# A nanobody against an acidic, greasy strand face of a TonB-dependent receptor

The residue that sets the character of this site is a glutamate, a negative charge on an exposed strand with greasy side chains close by. It belongs to a TonB-dependent receptor from Segetibacter, possibly one domain of it; such receptors import nutrients across the bacterial outer membrane.

Target sequence: MAIISGIVKDARSKTPLNEAVVTLSSSAFQGQKFALTDSTGMYSVRNLPAGNYKIAFEMEGYEKFTQENIALQPGMSLGVSFEMVKARKSKDKKIKQENENVITIKKDEN

The binder was a nanobody, a single antibody domain that reaches its target mainly through three loops, CDR1 to CDR3.

Starting binder sequence: DVQLQASGGGSVQAGGSLRLSCVASQNISIFMFLGWYRQVPGSQRERVALIFETMIEYAGSVEGRFTISRDNAKNSIYLQMNNLKPEDSAVYYCRAFSDRTYWGQGTQVTVSS

The two are predicted to dock like this:
Amino acid sequence: MAIISGIVKDARSKTPLNEAVVTLSSSAFQGQKFALTDSTGMYSVRNLPAGNYKIAFEMEGYEKFTQENIALQPGMSLGVSFEMVKARKSKDKKIKQENENVITIKKDEN
Amino acid sequence: DVQLQASGGGSVQAGGSLRLSCVASQNISIFMFLGWYRQVPGSQRERVALIFETMIEYAGSVEGRFTISRDNAKNSIYLQMNNLKPEDSAVYYCRAFSDRTYWGQGTQVTVSS
């Protein structure tokens, strides 16, 4: 069984995000699995079957982000860290912020 | 859109009990998880109890004293709080998550020594 873990931060301030929701889905199981980040922005989901994963990051006040095609191998410990971008108040819809989302994927190899 | 309404707060002496209720405007079976959080002014909201599928988790500080439960027929979740301590004083919020987070308005719990 494999593990996905990581750190979730605000993209601008680099402040860790507490209680952000990380959701995982895969054809390897029915439904979704999830974790909540702690006060250091860390999360972990254990006992994952190998497969191709979709991971989503959600927090109130932030743009939701989804990354597909994350491959998880048997017994792998995969780090998936993300920097979330605050949702904008729409004062002038002509000005659109470029997507500043940063996702970091690290394999934990021996 | 989902609305959550929390109620049942109040004032009690240490050792007392309270039961919080949170009523959803929709069938609560659609949510991935439901929970109770609390907040003291100047601090972050702290997770107190979480229910998802058949699993329940509690913060260590309340384990054995608090019980979260749900009633799908009434679209409600509850927090039974026993043996209350002054440090349990806070505003309590219910949370529901499906593809986004929904929060109820707070209900104040005050425990006097």
């Amino acid at each position: 069984m494999a593990i996905i873990s990581g750190i979730v931060k605000d993209a601008r301030s680099k402040t860790p995000l507490n209680e952000a929701v990380v959701t995982l889905s895969s054809s390897a199981f029915q439904g979704q699995k999830f974790a909540l980040t702690d006060s250091t922005g860390m999360y972990s989901v254990r006992n994952l079957p190998a497969g191709n994963y979709k991971i989503a990051f959600e927090m109130e006040g932030y743009e939701k982000f989804t990354q597909e095609n994350i491959a998880l191998q048997p017994g792998m410990s995969l780090g998936v860290s993300f920097e979330m971008v605050k949702a904008r108040k729409s004062k002038d819809k002509k000005i659109k912020q470029e997507n500043e989302n940063v996702i970091t994927i690290k394999k934990d190899e021996n | 859109d989902v609305q959550l309404q929390a109620s049942g707060g109040g004032s009690v002496q240490a050792g007392g009990s309270l039961r919080l209720s949170c009523v959803a405007s929709q069938n609560i079976s659609i949510f991935m998880f439901l929970g109770w959080y609390r907040q003291v002014p100047g601090s972050q909201r702290e997770r107190v109890a979480l229910i998802f599928e058949t699993m329940i988790e509690y913060a260590g500080s309340v384990e054995g004293r608090f019980t979260i439960s749900r009633d799908n027929a009434k679209n409600s979740i509850y927090l039974q709080m026993n043996n209350l301590k002054p440090e349990d004083s806070a505003v309590y919020y219910c949370r529901a998550f499906s593809d986004r987070t929904y929060w109820g308005q707070g209900t104040q719990v005050t425990v006097s020594s």

Residues are numbered sequentially along each chain, not by an antibody scheme. All structures and binding effects here are computed, not measured, and only experiments could confirm them.

The glutamate is target E19. In the starting model, binder Y37 hydrogen-bonded to it, while R47 and R95 formed salt bridges with it. Beside this charged patch, binder M32, F33, L50 and F52 covered target F34, with F33 and L50 also reaching L36. From CDR3, F97 rested against target V21, T23 and E58, and T101 hydrogen-bonded to E58. Each variant below is compared with the running best, which at first was this starting design.

## D99G

The D99G variant was expected to be a far weaker binder, so the starting design stayed the running best. D99 sits in CDR3, where its backbone hydrogen-bonded to target K64. With glycine there, the model found no reliable placement for the binder. Glycine also has a backbone, so the lost contact does not explain the result.

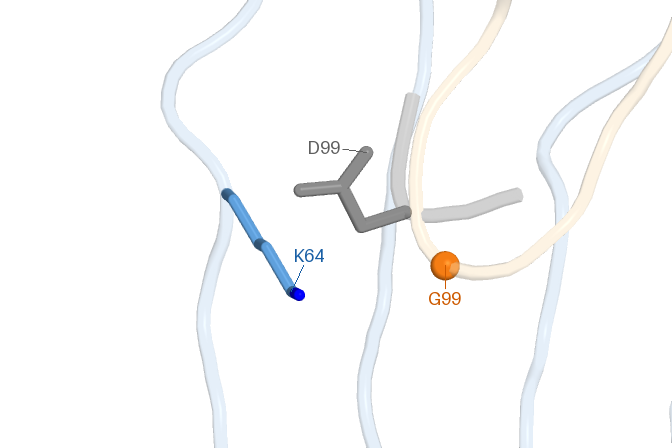
Close-up of D99G near target K64, with the old side chain in gray, the new one in orange and the target's residues in blue. Throughout, dashed lines are the polar contacts of just the one model drawn; the text goes by what most predictions agree on, which may be fewer bonds.

## R95Y

Predicted affinity was far lower for R95Y, and the mutation was not kept. R95, in CDR3, made a salt bridge with target E19, and its side chain also hydrogen-bonded to that residue's backbone. The variant had no dependable pose. Tyrosine is uncharged, so the likely cause is the loss of a positive charge facing E19.

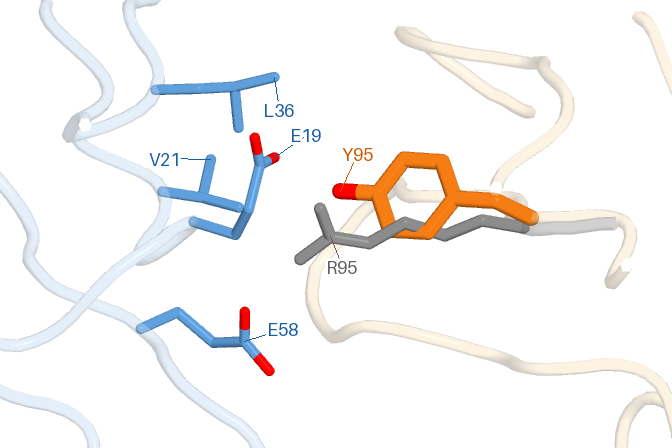
Close-up of R95Y, the variant laid onto the earlier design's pose, with target E19, V21, L36 and E58.

## F52I

F52I was far less likely to bind, by the model, and was dropped. F52, in CDR2, lay against target F34. Isoleucine is also nonpolar but lacks the aromatic ring, and the model could not place the variant with any certainty. The contacts alone do not say why.

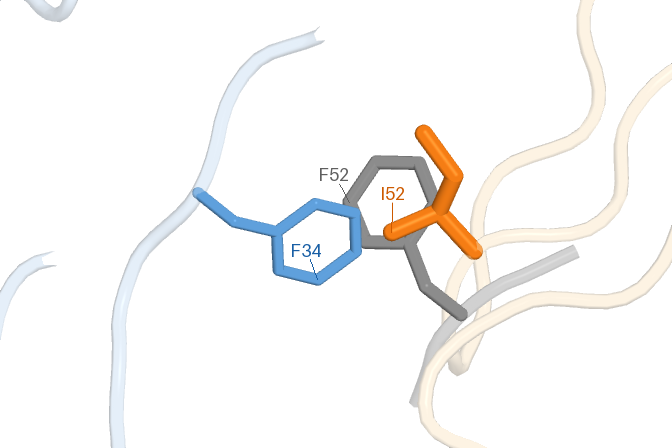
Close-up of F52I beside target F34.

## M32H and E53N

Together, M32H and E53N made a variant far inferior by the score, and the running best did not change. M32, in CDR1, covered target T23, Q32 and F34, whereas E53, in CDR2, had no lasting contact with the target. No trustworthy pose emerged for the pair. Histidine is more polar than methionine and may suit this spot poorly, but the two mutations were not tested apart.

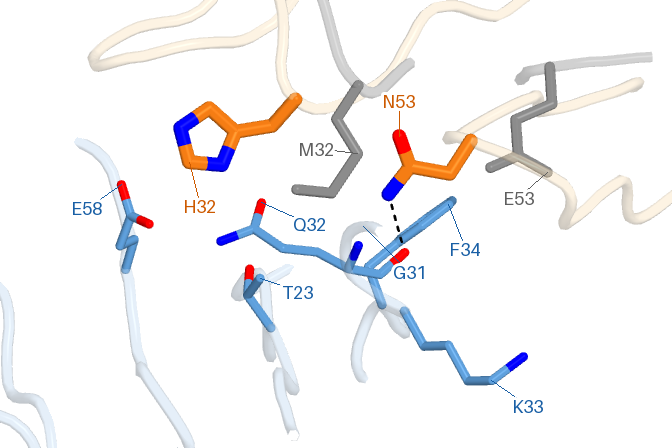
Close-up of M32H and E53N, with target T23, G31, Q32, K33, F34 and E58.

## L50F and D99Y

The variant carrying L50F and D99Y was also expected to be a much weaker binder, and neither mutation was carried forward. L50, in CDR2, nestled against target F34 and L36; D99 held K64 through its backbone. Again the model gave no clear placement. Both new side chains are larger than the old ones, so crowding is possible, though the blame cannot be divided between them.

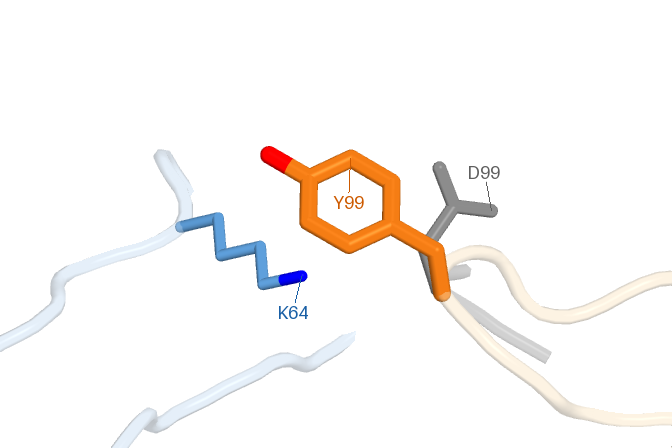
Close-up of D99Y, the variant laid onto the earlier design's pose, near target K64.

## L50W and F52W

With L50W and F52W combined, predicted affinity was far lower, and the starting design remained the reference. Both positions are in CDR2 and both touched target F34, with L50 reaching L36 as well. The variant could not be docked convincingly. Two bulky tryptophans may be too much for this small nonpolar patch, but the test does not show which one mattered.

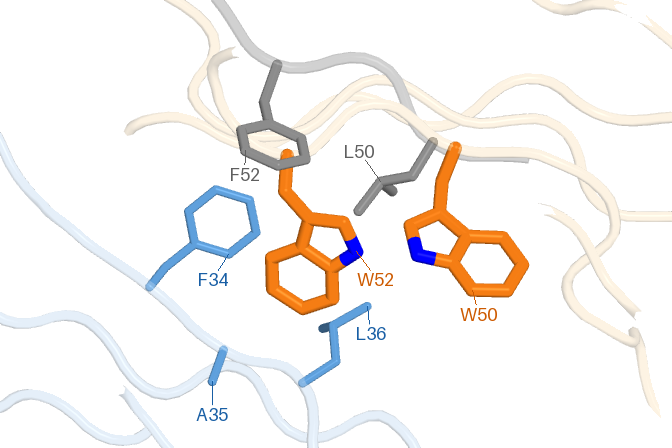
Close-up of L50W and F52W, with target F34, A35 and L36.

## F97L

F97L was far inferior by the score and was set aside. F97, in CDR3, pressed against target V21, T23 and E58. Leucine is nonpolar too, yet the variant lost its well-defined pose. That suggests the aromatic ring matters here, beyond its greasiness.

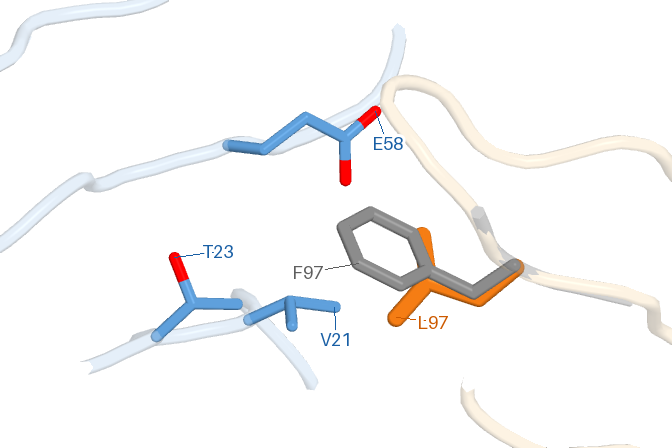
Close-up of F97L, the variant laid onto the earlier design's pose, with target V21, T23 and E58.

## T101N

The T101N variant was less likely to bind, by the model, a plain loss rather than a drastic one, and the mutation was not kept. T101, near the end of CDR3, hydrogen-bonded to target E58 through both its backbone and its side chain. N101 made the same two kinds of bond to E60 instead, and the whole binder shifted. M32 let go of Q32, F33 let go of F34, and Q44 lost its hydrogen bond to N18. Asparagine is larger than threonine, and the shift it came with probably cost more than the new bonds returned.

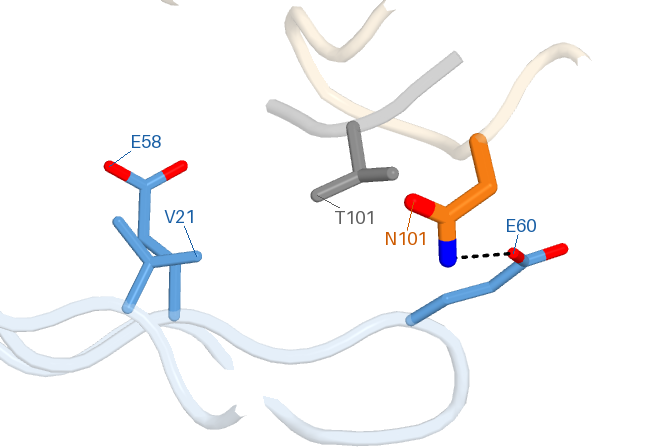
Close-up of T101N, with target V21, E58 and E60.

## F52N

F52N was expected to be a stronger binder, and it became the running best. At this CDR2 position, phenylalanine had only lain against target F34. Asparagine kept that contact, and its side chain added a hydrogen bond to the backbone of Q32. The pose moved: R47 gained a hydrogen bond to the backbone of T37, and T54 and M55 now reached K33. In exchange, M32 left F34, Q44 lost N18, and R95 lost its hydrogen bond to the E19 backbone but kept the salt bridge. A polar side chain that can bond to the exposed backbone probably helped.

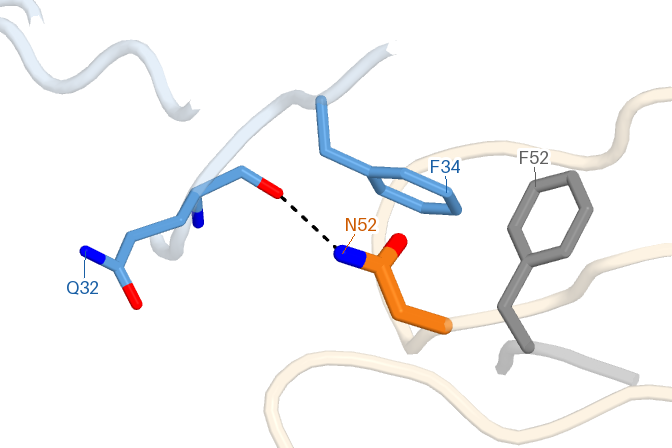
Close-up of F52N, with target Q32 and F34.

## F97Y

Predicted affinity was lower for F97Y, so the F52N design stayed in place. In that design, F97 touched target V21 and E58. Tyrosine held on to V21 and hydrogen-bonded to E58. Elsewhere, though, M32 lost Q32, N52 lost its bond to the Q32 backbone, and T54 lost K33. The added hydroxyl kept the ring but made it more polar, and the bond it gained apparently did not cover those losses.

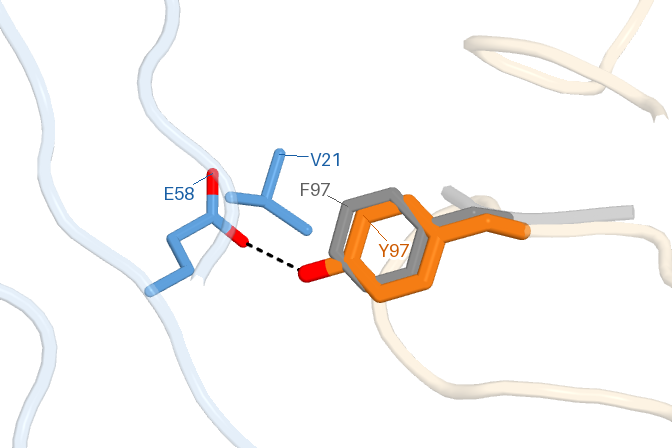
Close-up of F97Y, with target V21 and E58.

## M55W

M55W was far less likely to bind, by the model, and was discarded. M55, in CDR2, lay over target K33 and F34; W55 kept only F34. The binder shifted, bringing M32 onto F34, F97 onto T23 and the T101 backbone into a hydrogen bond with E58. It also lost the R47 bond to the T37 backbone, the L50 contact with F34 and the N52 bond to the Q32 backbone. Tryptophan's bulk may have forced these neighbors out of place.

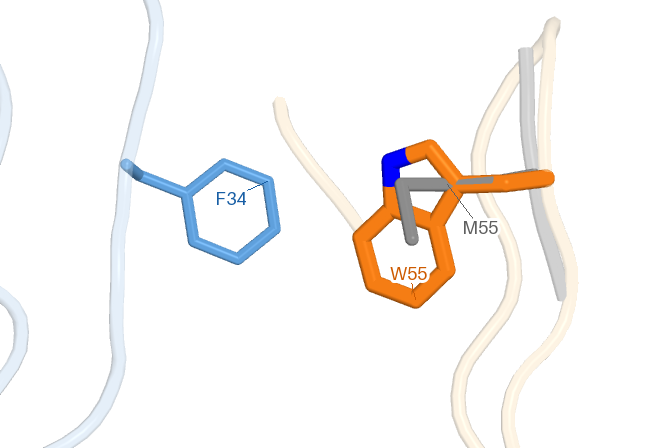
Close-up of M55W, the old binder laid onto the new pose, with target F34.

## I51V and R95N

The variant with I51V and R95N was expected to be a far weaker binder, and neither mutation was adopted. I51, in CDR2, only grazed target F34, while R95 still held its salt bridge with E19. No firm pose came out of the model. Asparagine carries no charge to meet E19, which is the likelier problem, although the mutations were never separated.

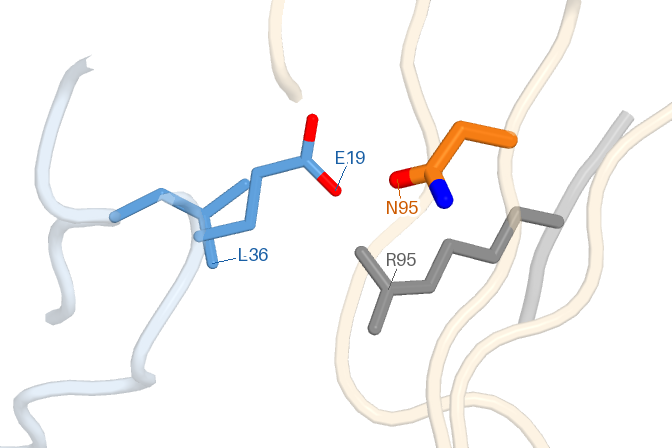
Close-up of R95N, with target E19 and L36.

## M32I

M32I was superior by the score and replaced the running best. In CDR1, M32 had touched target T23 and Q32; I32 kept only T23. T101 gained a hydrogen bond to E60, and T54 lost its contact with K33. The contacts do not clearly account for the gain. Isoleucine is nonpolar and more compact than methionine, which may suit the spot beside T23.

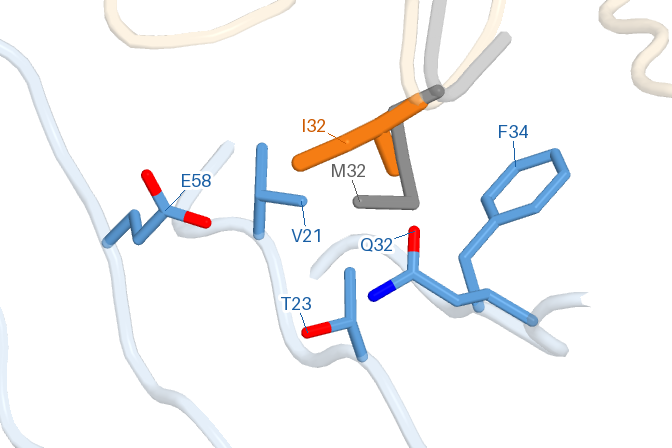
Close-up of M32I, with target V21, T23, Q32, F34 and E58.

## R100T

R100T left predicted affinity about the same, and the running best was retained. R100, in CDR3, had made only slight contact with target E60, and T100 made none that lasted. T101 also lost its hydrogen bond to E60. With so little contact to begin with, the arginine's charge probably contributed little.

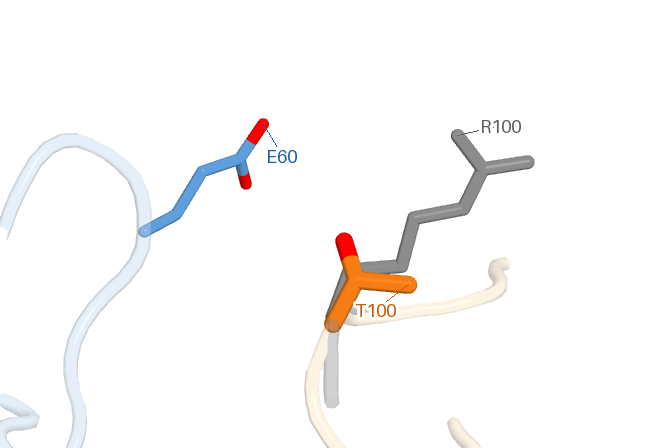
Close-up of R100T near target E60.

## D99I

The D99I variant was far inferior by the score and went no further. In the running best, D99 merely brushed target E58. With isoleucine the binder had no settled pose. A nonpolar side chain replaced a charged one, but so slight a contact cannot explain so large a loss.

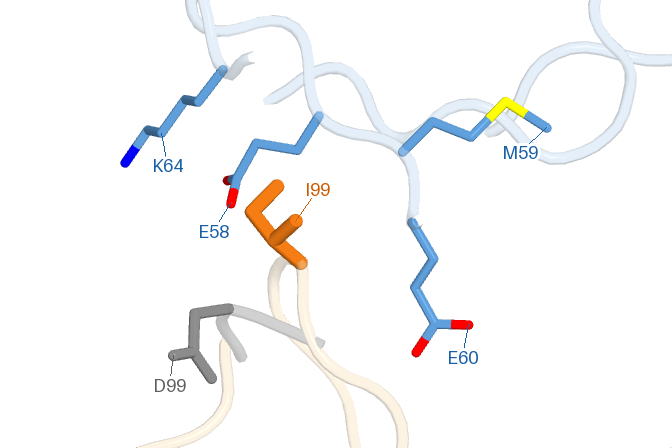
Close-up of D99I, the variant laid onto the earlier design's pose, with target E58, M59, E60 and K64.

## F97D

For F97D, predicted affinity was far lower, and F97 stayed. It had been resting against target V21 and E58. Aspartate offers neither a ring nor a greasy surface, and its negative charge would sit near the like charge of E58. That probably explains why no credible pose was found.

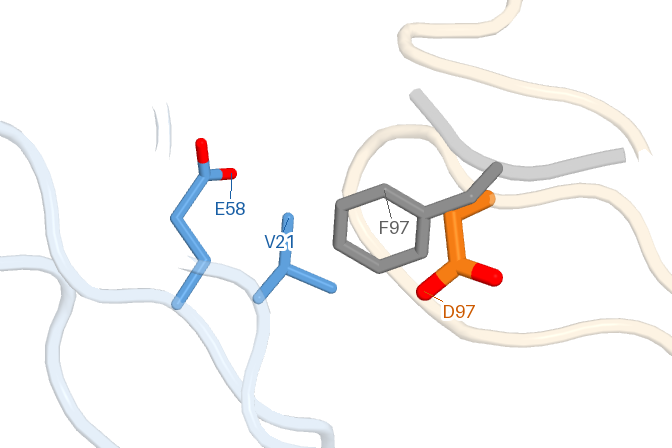
Close-up of F97D, with target V21 and E58.

## T54L and D99G

The variant combining T54L and D99G was expected to be a stronger binder, and both mutations were carried forward. In CDR2, the T54 side chain had hydrogen-bonded to the backbone of target Q32. L54 gave that up and spread over F29, G31, Q32 and K33. G99, like D99 before it, only skimmed E58, and T101 lost its hydrogen bond to E60. Leucine's larger nonpolar surface, now against F29, may have helped. Still, the two mutations were tested only together, and D99G alone had fared badly in the starting design, so neither can claim the gain.

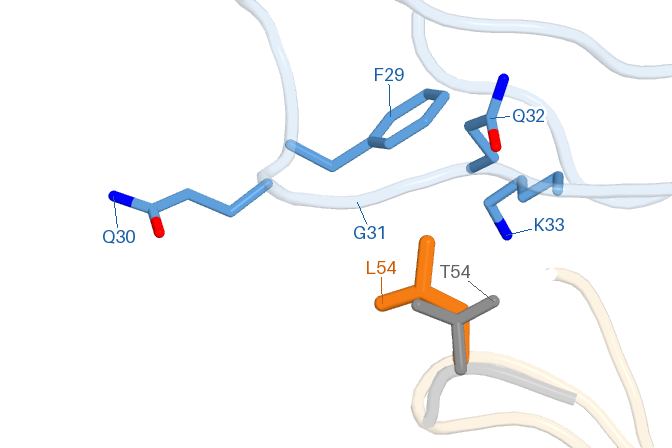
Close-up of T54L, with target F29, Q30, G31, Q32 and K33.

## I32V

I32V was about as likely to bind as the running best, by the model, and was not carried forward. In CDR1, valine rested on target T23 just as isoleucine had. The two side chains are both nonpolar and close in size, which fits the lack of change.

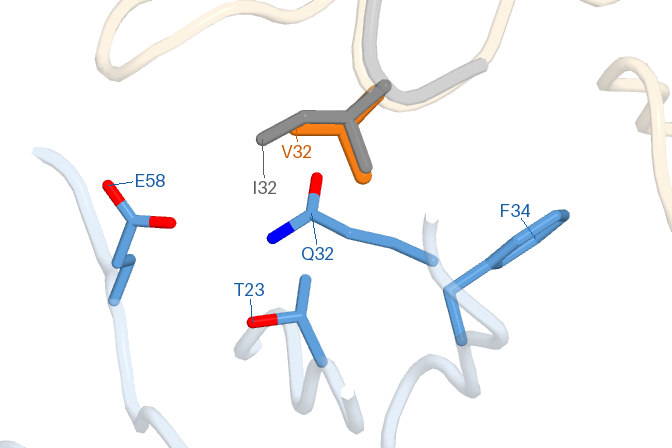
Close-up of I32V, with target T23, Q32, F34 and E58.

## The final design

The best design overall was the one carrying M32I, F52N, T54L and D99G. It was expected to be a far stronger binder than the starting design, and the model placed it with confidence.

Final binder sequence: DVQLQASGGGSVQAGGSLRLSCVASQNISIFIFLGWYRQVPGSQRERVALINELMIEYAGSVEGRFTISRDNAKNSIYLQMNNLKPEDSAVYYCRAFSGRTYWGQGTQVTVSS

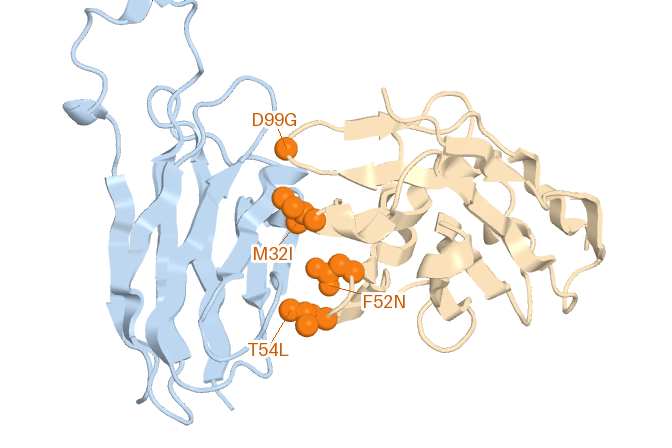
The whole final complex, with the target in pale blue, the binder in pale orange and the side chains that differ from the start as orange spheres.

## What this target wants from a binder

The predictions favor positive charge facing target E19. In the final model, R47 and R95 both formed salt bridges with it and Y37 hydrogen-bonded to it. Replacing R95 with tyrosine was heavily penalized, and asparagine fared as badly, though alongside I51V. R47 and Y37 were never varied, so their value is read from contacts alone.

Next to that charge, the predictions favor an aromatic, nonpolar side chain at position 97, against V21 and E58. Leucine and aspartate were far worse, and tyrosine was worse despite its new hydrogen bond. Position 32, beside T23, accepted compact nonpolar side chains: isoleucine improved on methionine, and valine matched it. Histidine came out badly there, but only together with E53N.

Around F34, the predictions favor a fitted surface over sheer bulk. F33 and L50 covered F34 and L36 in the final model, and M55 lay over K33 and F34. Tryptophan at 55 was strongly disfavored, and larger rings at 50 failed in both combinations that included them. At 52, asparagine did best, touching F34 while bonding to the backbone of Q32; isoleucine did not work, nor did tryptophan paired with L50W.

At 54, leucine reached across the loop from F29 to K33, a promising contact whose share of the gain is unproven. Position 99 needs the most caution: isoleucine failed, tyrosine failed alongside L50F, and glycine failed alone in the starting design yet was accepted with T54L in a later one. At 101, threonine was favored over asparagine, while position 100 seemed to matter little.